Biochemist: The target is Mini-ribonuclease 3 from a Clostridiales bacterium.

Target sequence: MSCKASAPALAYLGDAVITLFARRFLLSLGIENPAVCSEESLLFVTATAQSAAYENIKDTLTQKEADIYRLGRNAKLTTPKSSTPLEYHRATGFEAIFGYLDSIGDTARAKELFSLAYSGVMEYIRTRHMVSYEINEAL

Starting minibinder: DASEFWLKIFLEAIKIMAEIFVKLYKKALEKGKDNEEAFKELYKLLVEAIENPDEKSFRKFRDKAREIARQ

Computed backbone of the complex, before any changes:
Amino acid sequence: MSCKASAPALAYLGDAVITLFARRFLLSLGIENPAVCSEESLLFVTATAQSAAYENIKDTLTQKEADIYRLGRNAKLTTPKSSTPLEYHRATGFEAIFGYLDSIGDTARAKELFSLAYSGVMEYIRTRHMVSYEINEAL
Amino acid sequence: DASEFWLKIFLEAIKIMAEIFVKLYKKALEKGKDNEEAFKELYKLLVEAIENPDEKSFRKFRDKAREIARQ
């Protein structure tokens, strides 16, 4: 399927894709409480987190992915009061990459970029939840 | 700032690893177990994660901690 959607529309789709991947990751660790899952997901879905996550993948993007990022980042959007304009625009570009990859069915590339972008957060969460579910229960 | 965000995540991860080490060590002392070699290895893996933070180094620490916890 070729991508015909605007960069803002791709960012809208990408938000759902990232959220889905984050929720699958958290569930894979055994985090079943929806309130805990929602709180943990903030390390993936906030504009601050996504702006920081972009820095981990910016040099690994294909030319098409980089073009999509720039179109999303440069889109004229109303910035939410809870984030800086720069973070919001960078997060929008970041999300657009994932929306694009989903729209063309490249799930493998989307998962690859997700893992690279969020590896530090994922390792932190793995280690933190090990305390609650493996160490404390064994002790 | 992206670098500040990631530094905070890294420091929190190291803090948790140190807490895991202390918890396991205290429990081993309470049980009177001779785990000295296991804890030497766990310490080495903690240092490795600080020096070369990546998925592999964090996983090695977690796997060893898991092994000790099961004893």
């Amino acid at each position: 399927m070729s991508c015909k959607a605007s960069a803002p529309a791709l960012a809208y789709l990408g938000d759902a894709v990232i959220t889905l991947f984050a929720r699958r990751f958290l569930l894979s660790l055994g985090i079943e409480n929806p309130a805990v899952c929602s709180e943990e997901s903030l390390l993936f879905v906030t504009a601050t987190a996504q702006s920081a996550a972009y820095e981990n993948i910016k040099d690994t993007l294909t030319q098409k992915e980089a073009d999509i990022y720039r179109l999303g980042r440069n889109a004229k959007l109303t910035t939410p009061k809870s984030s800086t304009p720069l973070e919001y625009h960078r997060a929008t570009g970041f999300e657009a990459i994932f929306g694009y990859l989903d729209s063309i069915g490249d799930t493998a590339r989307a998962k690859e970029l997700f893992s690279l972008a969020y590896s530090g957060v994922m390792e932190y969460i793995r280690t933190r939840h090990m305390v609650s579910y493996e160490i404390n229960e064994a002790l | 700032d992206a670098s500040e965000f990631w530094l905070k995540i890294f420091l929190e991860a190291i803090k948790i690893m140190a807490e895991i080490f202390v918890k396991l060590y205290k429990k081993a002392l309470e049980k009177g177990k001779d785990n000295e070699e296991a804890f030497k290895e766990l310490y080495k893996l903690l240092v490795e994660a600080i020096e070369n933070p990546d998925e592999k180094s964090f996983r090695k620490f977690r796997d060893k901690a898991r092994e000790i916890a099961r004893q």

Structural biologist: Every structure and binding outcome here is predicted from a model of the interface, not measured.

Biochemist: What does the binder swap S3A/F58I do?

Structural biologist: S3 has no stable target contact, while F58, in helix 3, rests on target E123. The design is predicted to bind better and becomes the parent sequence, the base for further swaps. I58 keeps that contact, and binder F10, K23 and E55 pick up target G120, I135 and S119. A smaller residue 58 may let the helices settle closer, though neither swap is isolated.

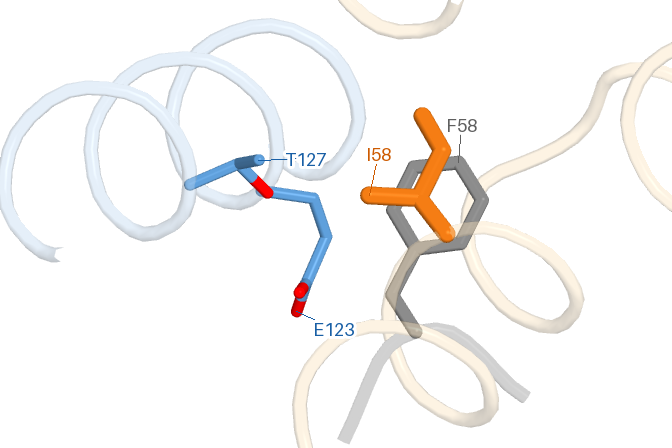
F58I beside target E123 and T127, with the old side chain gray, the new one orange and target residues blue. Each close-up shows one of several predicted models, with close polar atoms joined by dashes; the description keeps to bonds found in a majority of the models.

Biochemist: And I58L/A69Q?

Structural biologist: I58 meets target E123, and A69 grazes I135. The predicted effect is negative. Q69 hydrogen-bonds to the target's E134 backbone and L58 retains E123, but binder L24 and R62 lose packing against I135 and T127. The new bond may not repay the looser fit.

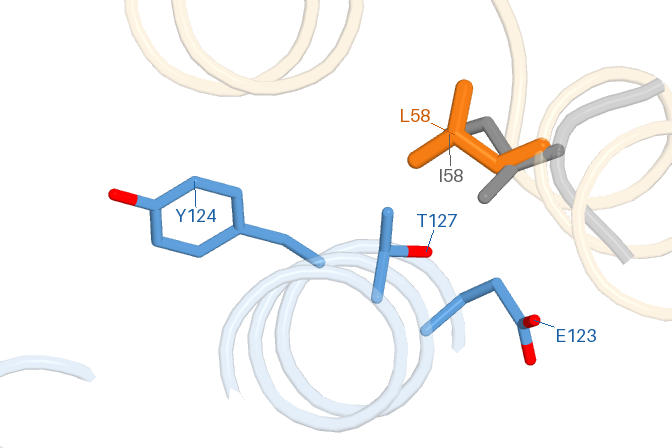
I58L near target E123, Y124 and T127.

Biochemist: What about L24F/I58V/R66N/A69T?

Structural biologist: L24 and, faintly, A69 touch target I135, I58 meets E123, and R66 forms a salt bridge with E134. Predicted binding is about unchanged, so the parent sequence stays. The bridge goes, V58 keeps its contact, and F24 lies against target E134, perhaps compensating.

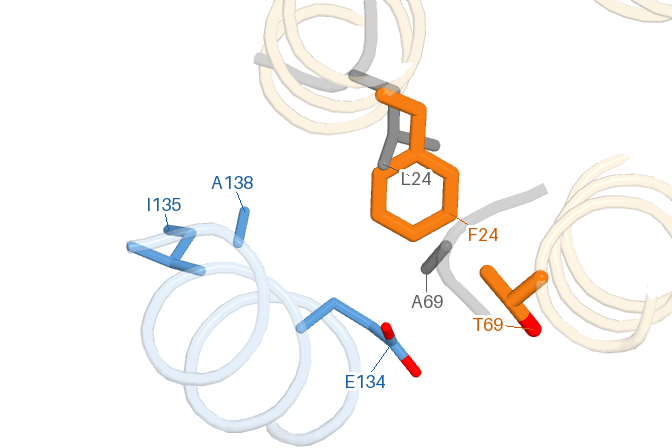
L24F/A69T near target E134, I135 and A138.

Biochemist: How does A2K/W6I/I20Q/R62Y fare?

Structural biologist: A2 and W6 sit against target A52, I20 against V131, and R62 pairs with E123 and hydrogen-bonds to T127. The modelled interface deteriorates sharply, leaving no reliable placement. Losing nonpolar packing and a salt bridge together is a plausible cause.

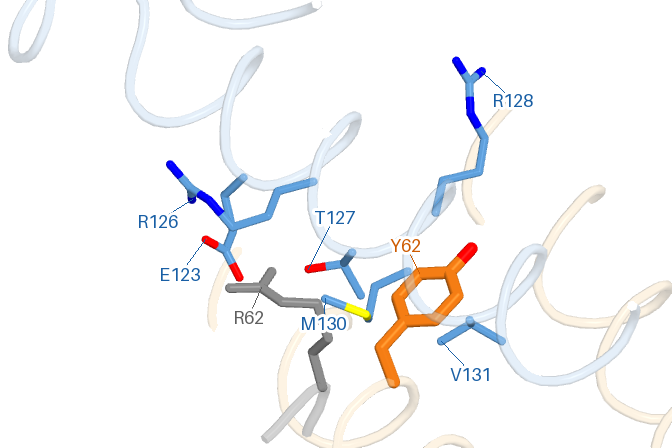
R62Y with target E123, R126, T127 and M130.

Biochemist: And D1G/L24A/K27E/I58K?

Structural biologist: D1 brushes target E87, while L24, K27 and I58 contact I135, L139 and E123. This is expected to hurt greatly, and the binder's position becomes uncertain. Lysine might seem suited to the target's acidic E123, but lost hydrophobic packing may outweigh any attraction.

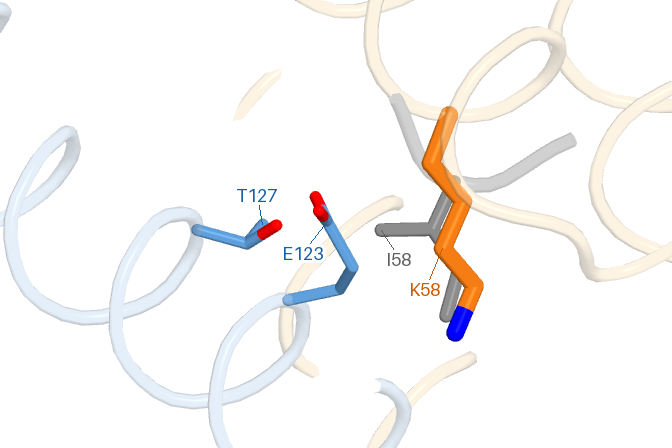
I58K laid onto the parent's pose, near target E123 and T127.

Biochemist: What happens with F5L/A69N?

Structural biologist: F5, early in helix 1, covers target A49, A52 and V121; A69 skims I135. The design is predicted to bind much worse. N69 bonds to the target's E134 backbone, but L5 shifts to T48 and A49, and binder W6 loses its hold on A52. The phenyl ring probably helps seat this end of the helix.

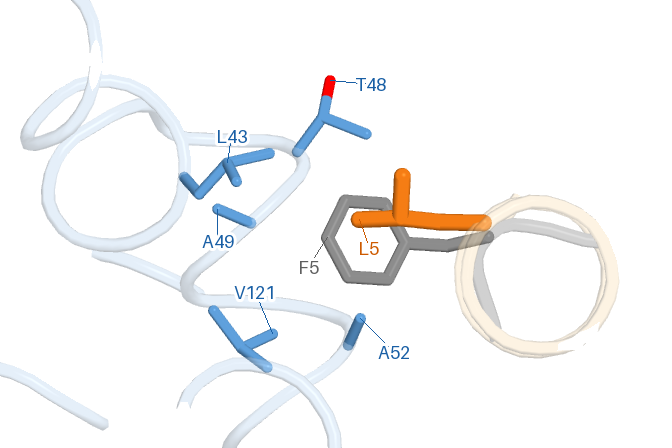
F5L among target T48, A49, A52 and V121.

Biochemist: And K40E/E55P/I58L/D63E?

Structural biologist: K40 and D63 lack lasting contacts. E55 hydrogen-bonds to target S119 and, like I58, touches E123. The modelled interface deteriorates. P55 rests on target S119 and G120 without that bond, and binder R62 loses packing on T127. Both designs with L58 share this loss, making leucine a suspect.

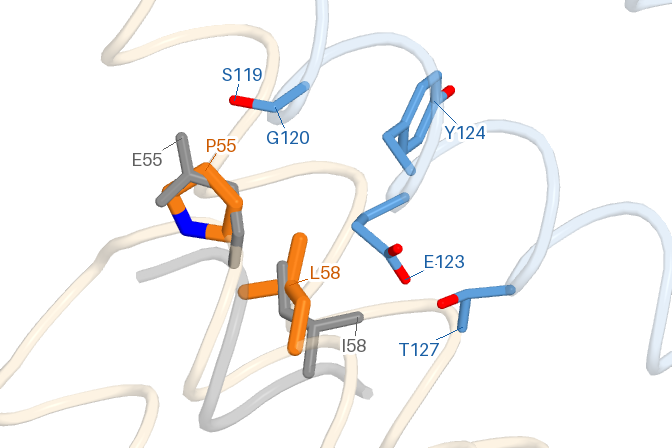
E55P/I58L near target S119, G120, E123 and T127.

Biochemist: What does W6I/E19Q do?

Structural biologist: W6 spans target A52, N56, G120 and V121 and hydrogen-bonds to the A52 backbone; E19 just reaches V131. The predicted effect is strongly negative. I6 keeps only packing on A52, and Q19 has no stable partner. Isoleucine lacks tryptophan's broad ring and NH donor, which likely explains much of the loss.

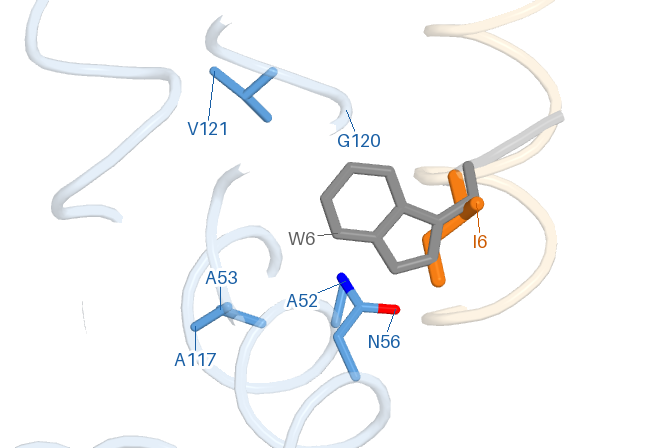
W6I among target A52, N56, G120 and V121.

Biochemist: How about D1G/A2L/I16R/L24F?

Structural biologist: D1 grazes target E87, A2 touches A52 and E55, I16 lies on Y124, T127 and R128, and L24 on I135. Predicted binding is far worse, with no dependable arrangement. Leucine may crowd position 2, or arginine may fit poorly beside target R128.

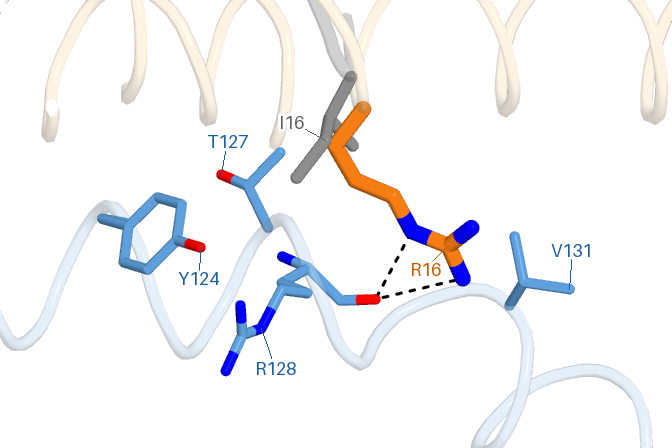
I16R near target Y124, T127, R128 and V131.

Biochemist: And F10Y/I16K?

Structural biologist: F10 lies on target G120, and I16 on Y124, T127 and R128. The pair is expected to help and enters the parent sequence. Y10 keeps G120, while K16 lies along target R128 and V131. Binder E19 and I20 gain V131 and M130, and K27 bonds to the target's N136 backbone. Lysine's flexible chain may pack while holding its charge clear, though tyrosine could share the credit.

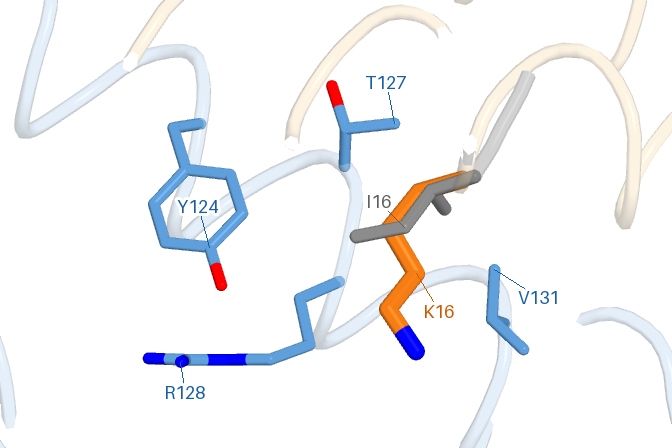
I16K near target Y124, T127, R128 and V131.

Biochemist: What comes of E12F/E55Q?

Structural biologist: E12 leans on target Y124, and binder E55 on S119 and E123. The modelled interface deteriorates badly, and no trustworthy placement emerges. A ring at position 12 might crowd Y124, but there are no contacts to confirm that.

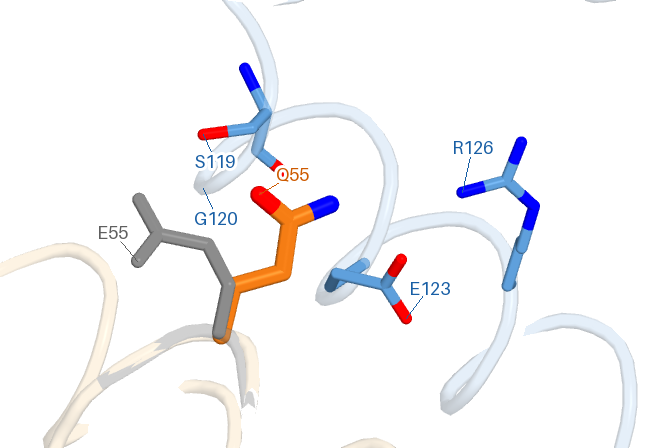
E55Q laid onto the parent's pose, near target S119 and E123.

Biochemist: And E12Q/A13Q?

Structural biologist: Both original residues touch target Y124. The design is predicted to bind much worse. Both glutamines keep Y124, and Q13 adds a hydrogen bond to target T127, yet binder I9, Y10 and K16 lose V121, G120 and V131. Extra bulk at position 13 may lever helix 1 away.

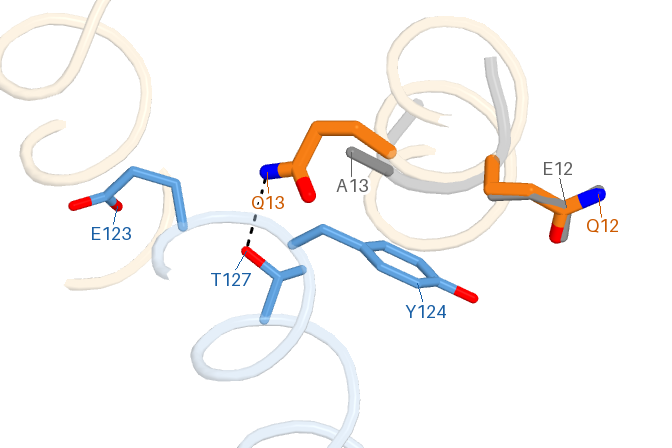
E12Q/A13Q beside target E123, Y124 and T127.

Biochemist: What about E12D/L24I?

Structural biologist: E12 contacts target Y124, and L24 contacts I135. The predicted effect is strongly negative. Both contacts survive, but binder E19 and I20 lose V131 and M130, and K27 loses its bond to target N136. Shortening one side chain and moving the other's branch may shift the helix.

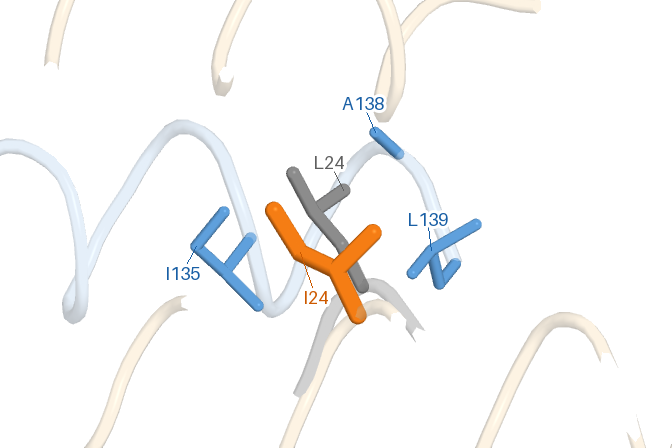
L24I near target I135, A138 and L139.

Biochemist: How does F5P/M17L turn out?

Structural biologist: F5 covers target A49, A52 and V121, while M17 hardly reaches T127. These swaps are expected to hurt severely, and the binder cannot be placed with confidence. Proline removes the ring and probably disturbs the helix too.

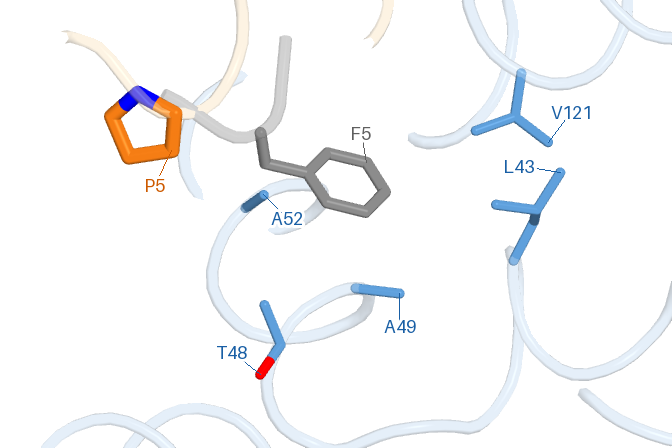
F5P laid onto the parent's pose, near target A49, A52 and V121.

Biochemist: And Y10N/R62F?

Structural biologist: Y10 covers target G120; R62 bridges to E123, bonds to T127 and lies along R126 and M130. The design is predicted to bind far worse, without a credible placement. Phenylalanine can make neither polar interaction, and asparagine likely covers G120 poorly.

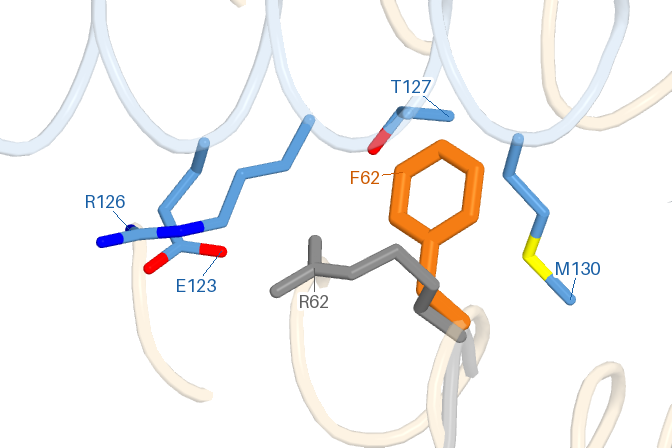
R62F laid onto the parent's pose, near target E123, R126, T127 and M130.

Biochemist: What does K16T/L24W do?

Structural biologist: K16 runs along target R128 and V131, and L24 meets I135. The modelled interface deteriorates greatly. T16 touches target T127 instead, and W24 adds L139, while binder I9, Y10 and E19 lose contacts. The bulky ring and shorter residue 16 may tilt helix 1.

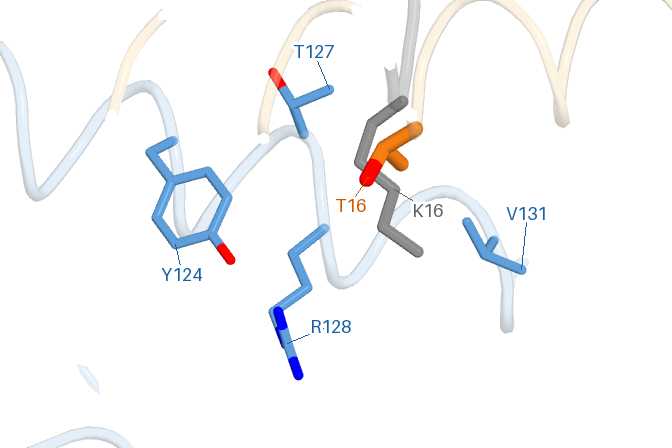
K16T near target T127, R128 and V131.

Biochemist: And I9D/K27P?

Structural biologist: I9 nestles against target V121 and Y124; K27 bonds to N136 and touches A138. The predicted effect is heavily negative, and the docking is unresolved. A charge in a nonpolar patch and a proline within a helix are both plausible causes.

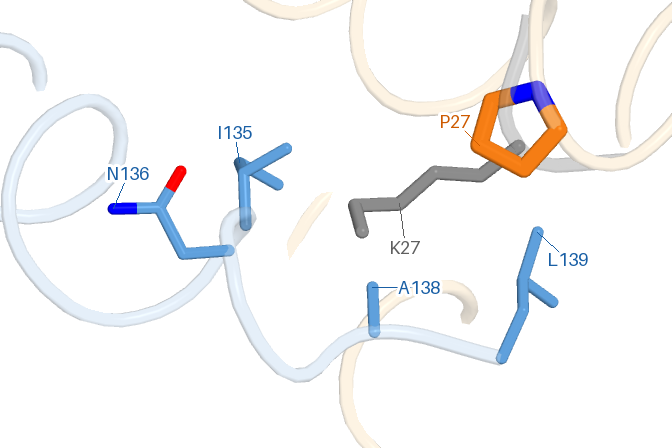
K27P laid onto the parent's pose, near target N136 and A138.

Biochemist: How about Y10F/L24V?

Structural biologist: Y10 sits on target G120, and L24 on I135. Predicted binding is much worse. Both replacements keep those partners, but binder K27 leaves target N136 for L139. The missing hydroxyl or valine's weaker helix preference may matter, though these modest contact changes hardly explain so large a drop.

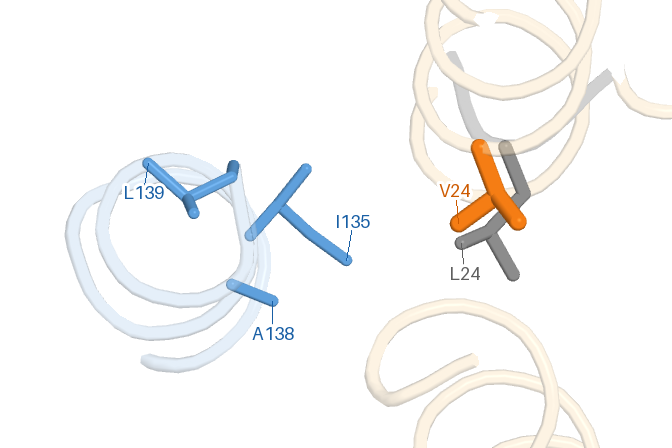
L24V near target I135, A138 and L139.

Biochemist: And L7A/Y25Q/D54S/E55P?

Structural biologist: Of these, only E55 steadily touches the target, at S119 and E123. The modelled interface improves, and this becomes the parent sequence. P55 keeps only S119, so contacts do not explain the gain. Serine followed by proline may stabilize the start of helix 3, and removing acids may ease repulsion from target E123. E55P also appears in an earlier losing design, so it cannot take the credit alone.

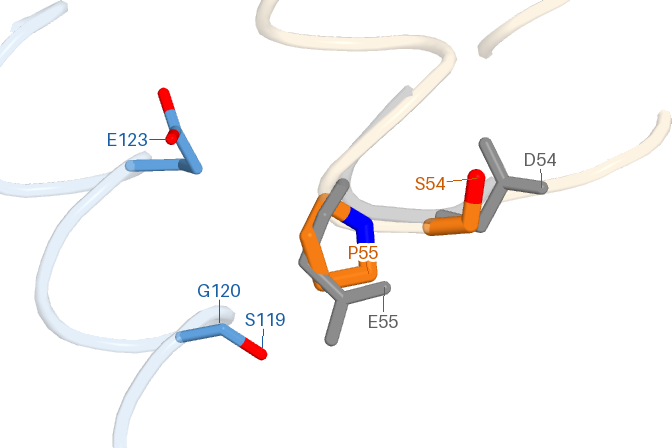
D54S/E55P near target S119, G120 and E123.

Biochemist: Which design is best overall?

Structural biologist: That one, carrying S3A/L7A/F10Y/I16K/Y25Q/D54S/E55P/F58I. It is predicted to bind far better than the start, with a confidently modelled interface.

Final sequence: DAAEFWAKIYLEAIKKMAEIFVKLQKKALEKGKDNEEAFKELYKLLVEAIENPSPKSIRKFRDKAREIARQ

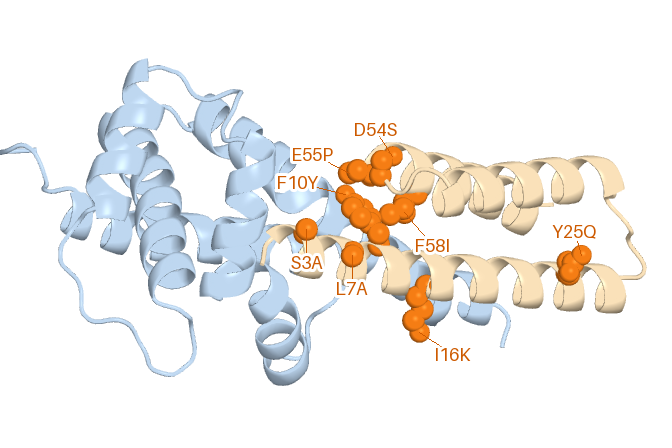
The final complex, with the target pale blue, the binder pale orange and side chains that differ from the start as orange spheres.

Biochemist: So what does this target want from a binder?

Structural biologist: The predictions favor a helix 1 that stays in contact along its length. Aromatic F5 and W6 cover the patch around target A52 and V121, with W6 also bonding to the backbone. Hydrophobic I9, small A13 and E12 meet target Y124, while Y10 and K16, favored as a pair, reach G120 and R128. Farther along, nonpolar I20 and L24 cover target M130, V131 and I135.

On helix 3, they favor isoleucine at 58 and arginines facing the target's acids: R59 and R62 pair with E123, and R66 with E134, although that last bridge appears replaceable.

They disfavor designs that remove the rings at 5 or 6, enlarge 13, replace E12 or R62, or put a charge at 9 or proline within helix 1. Since every swap comes with others, these are inferences. Repeatedly, though, a design that gains a hydrogen bond while losing packing elsewhere is predicted to bind worse.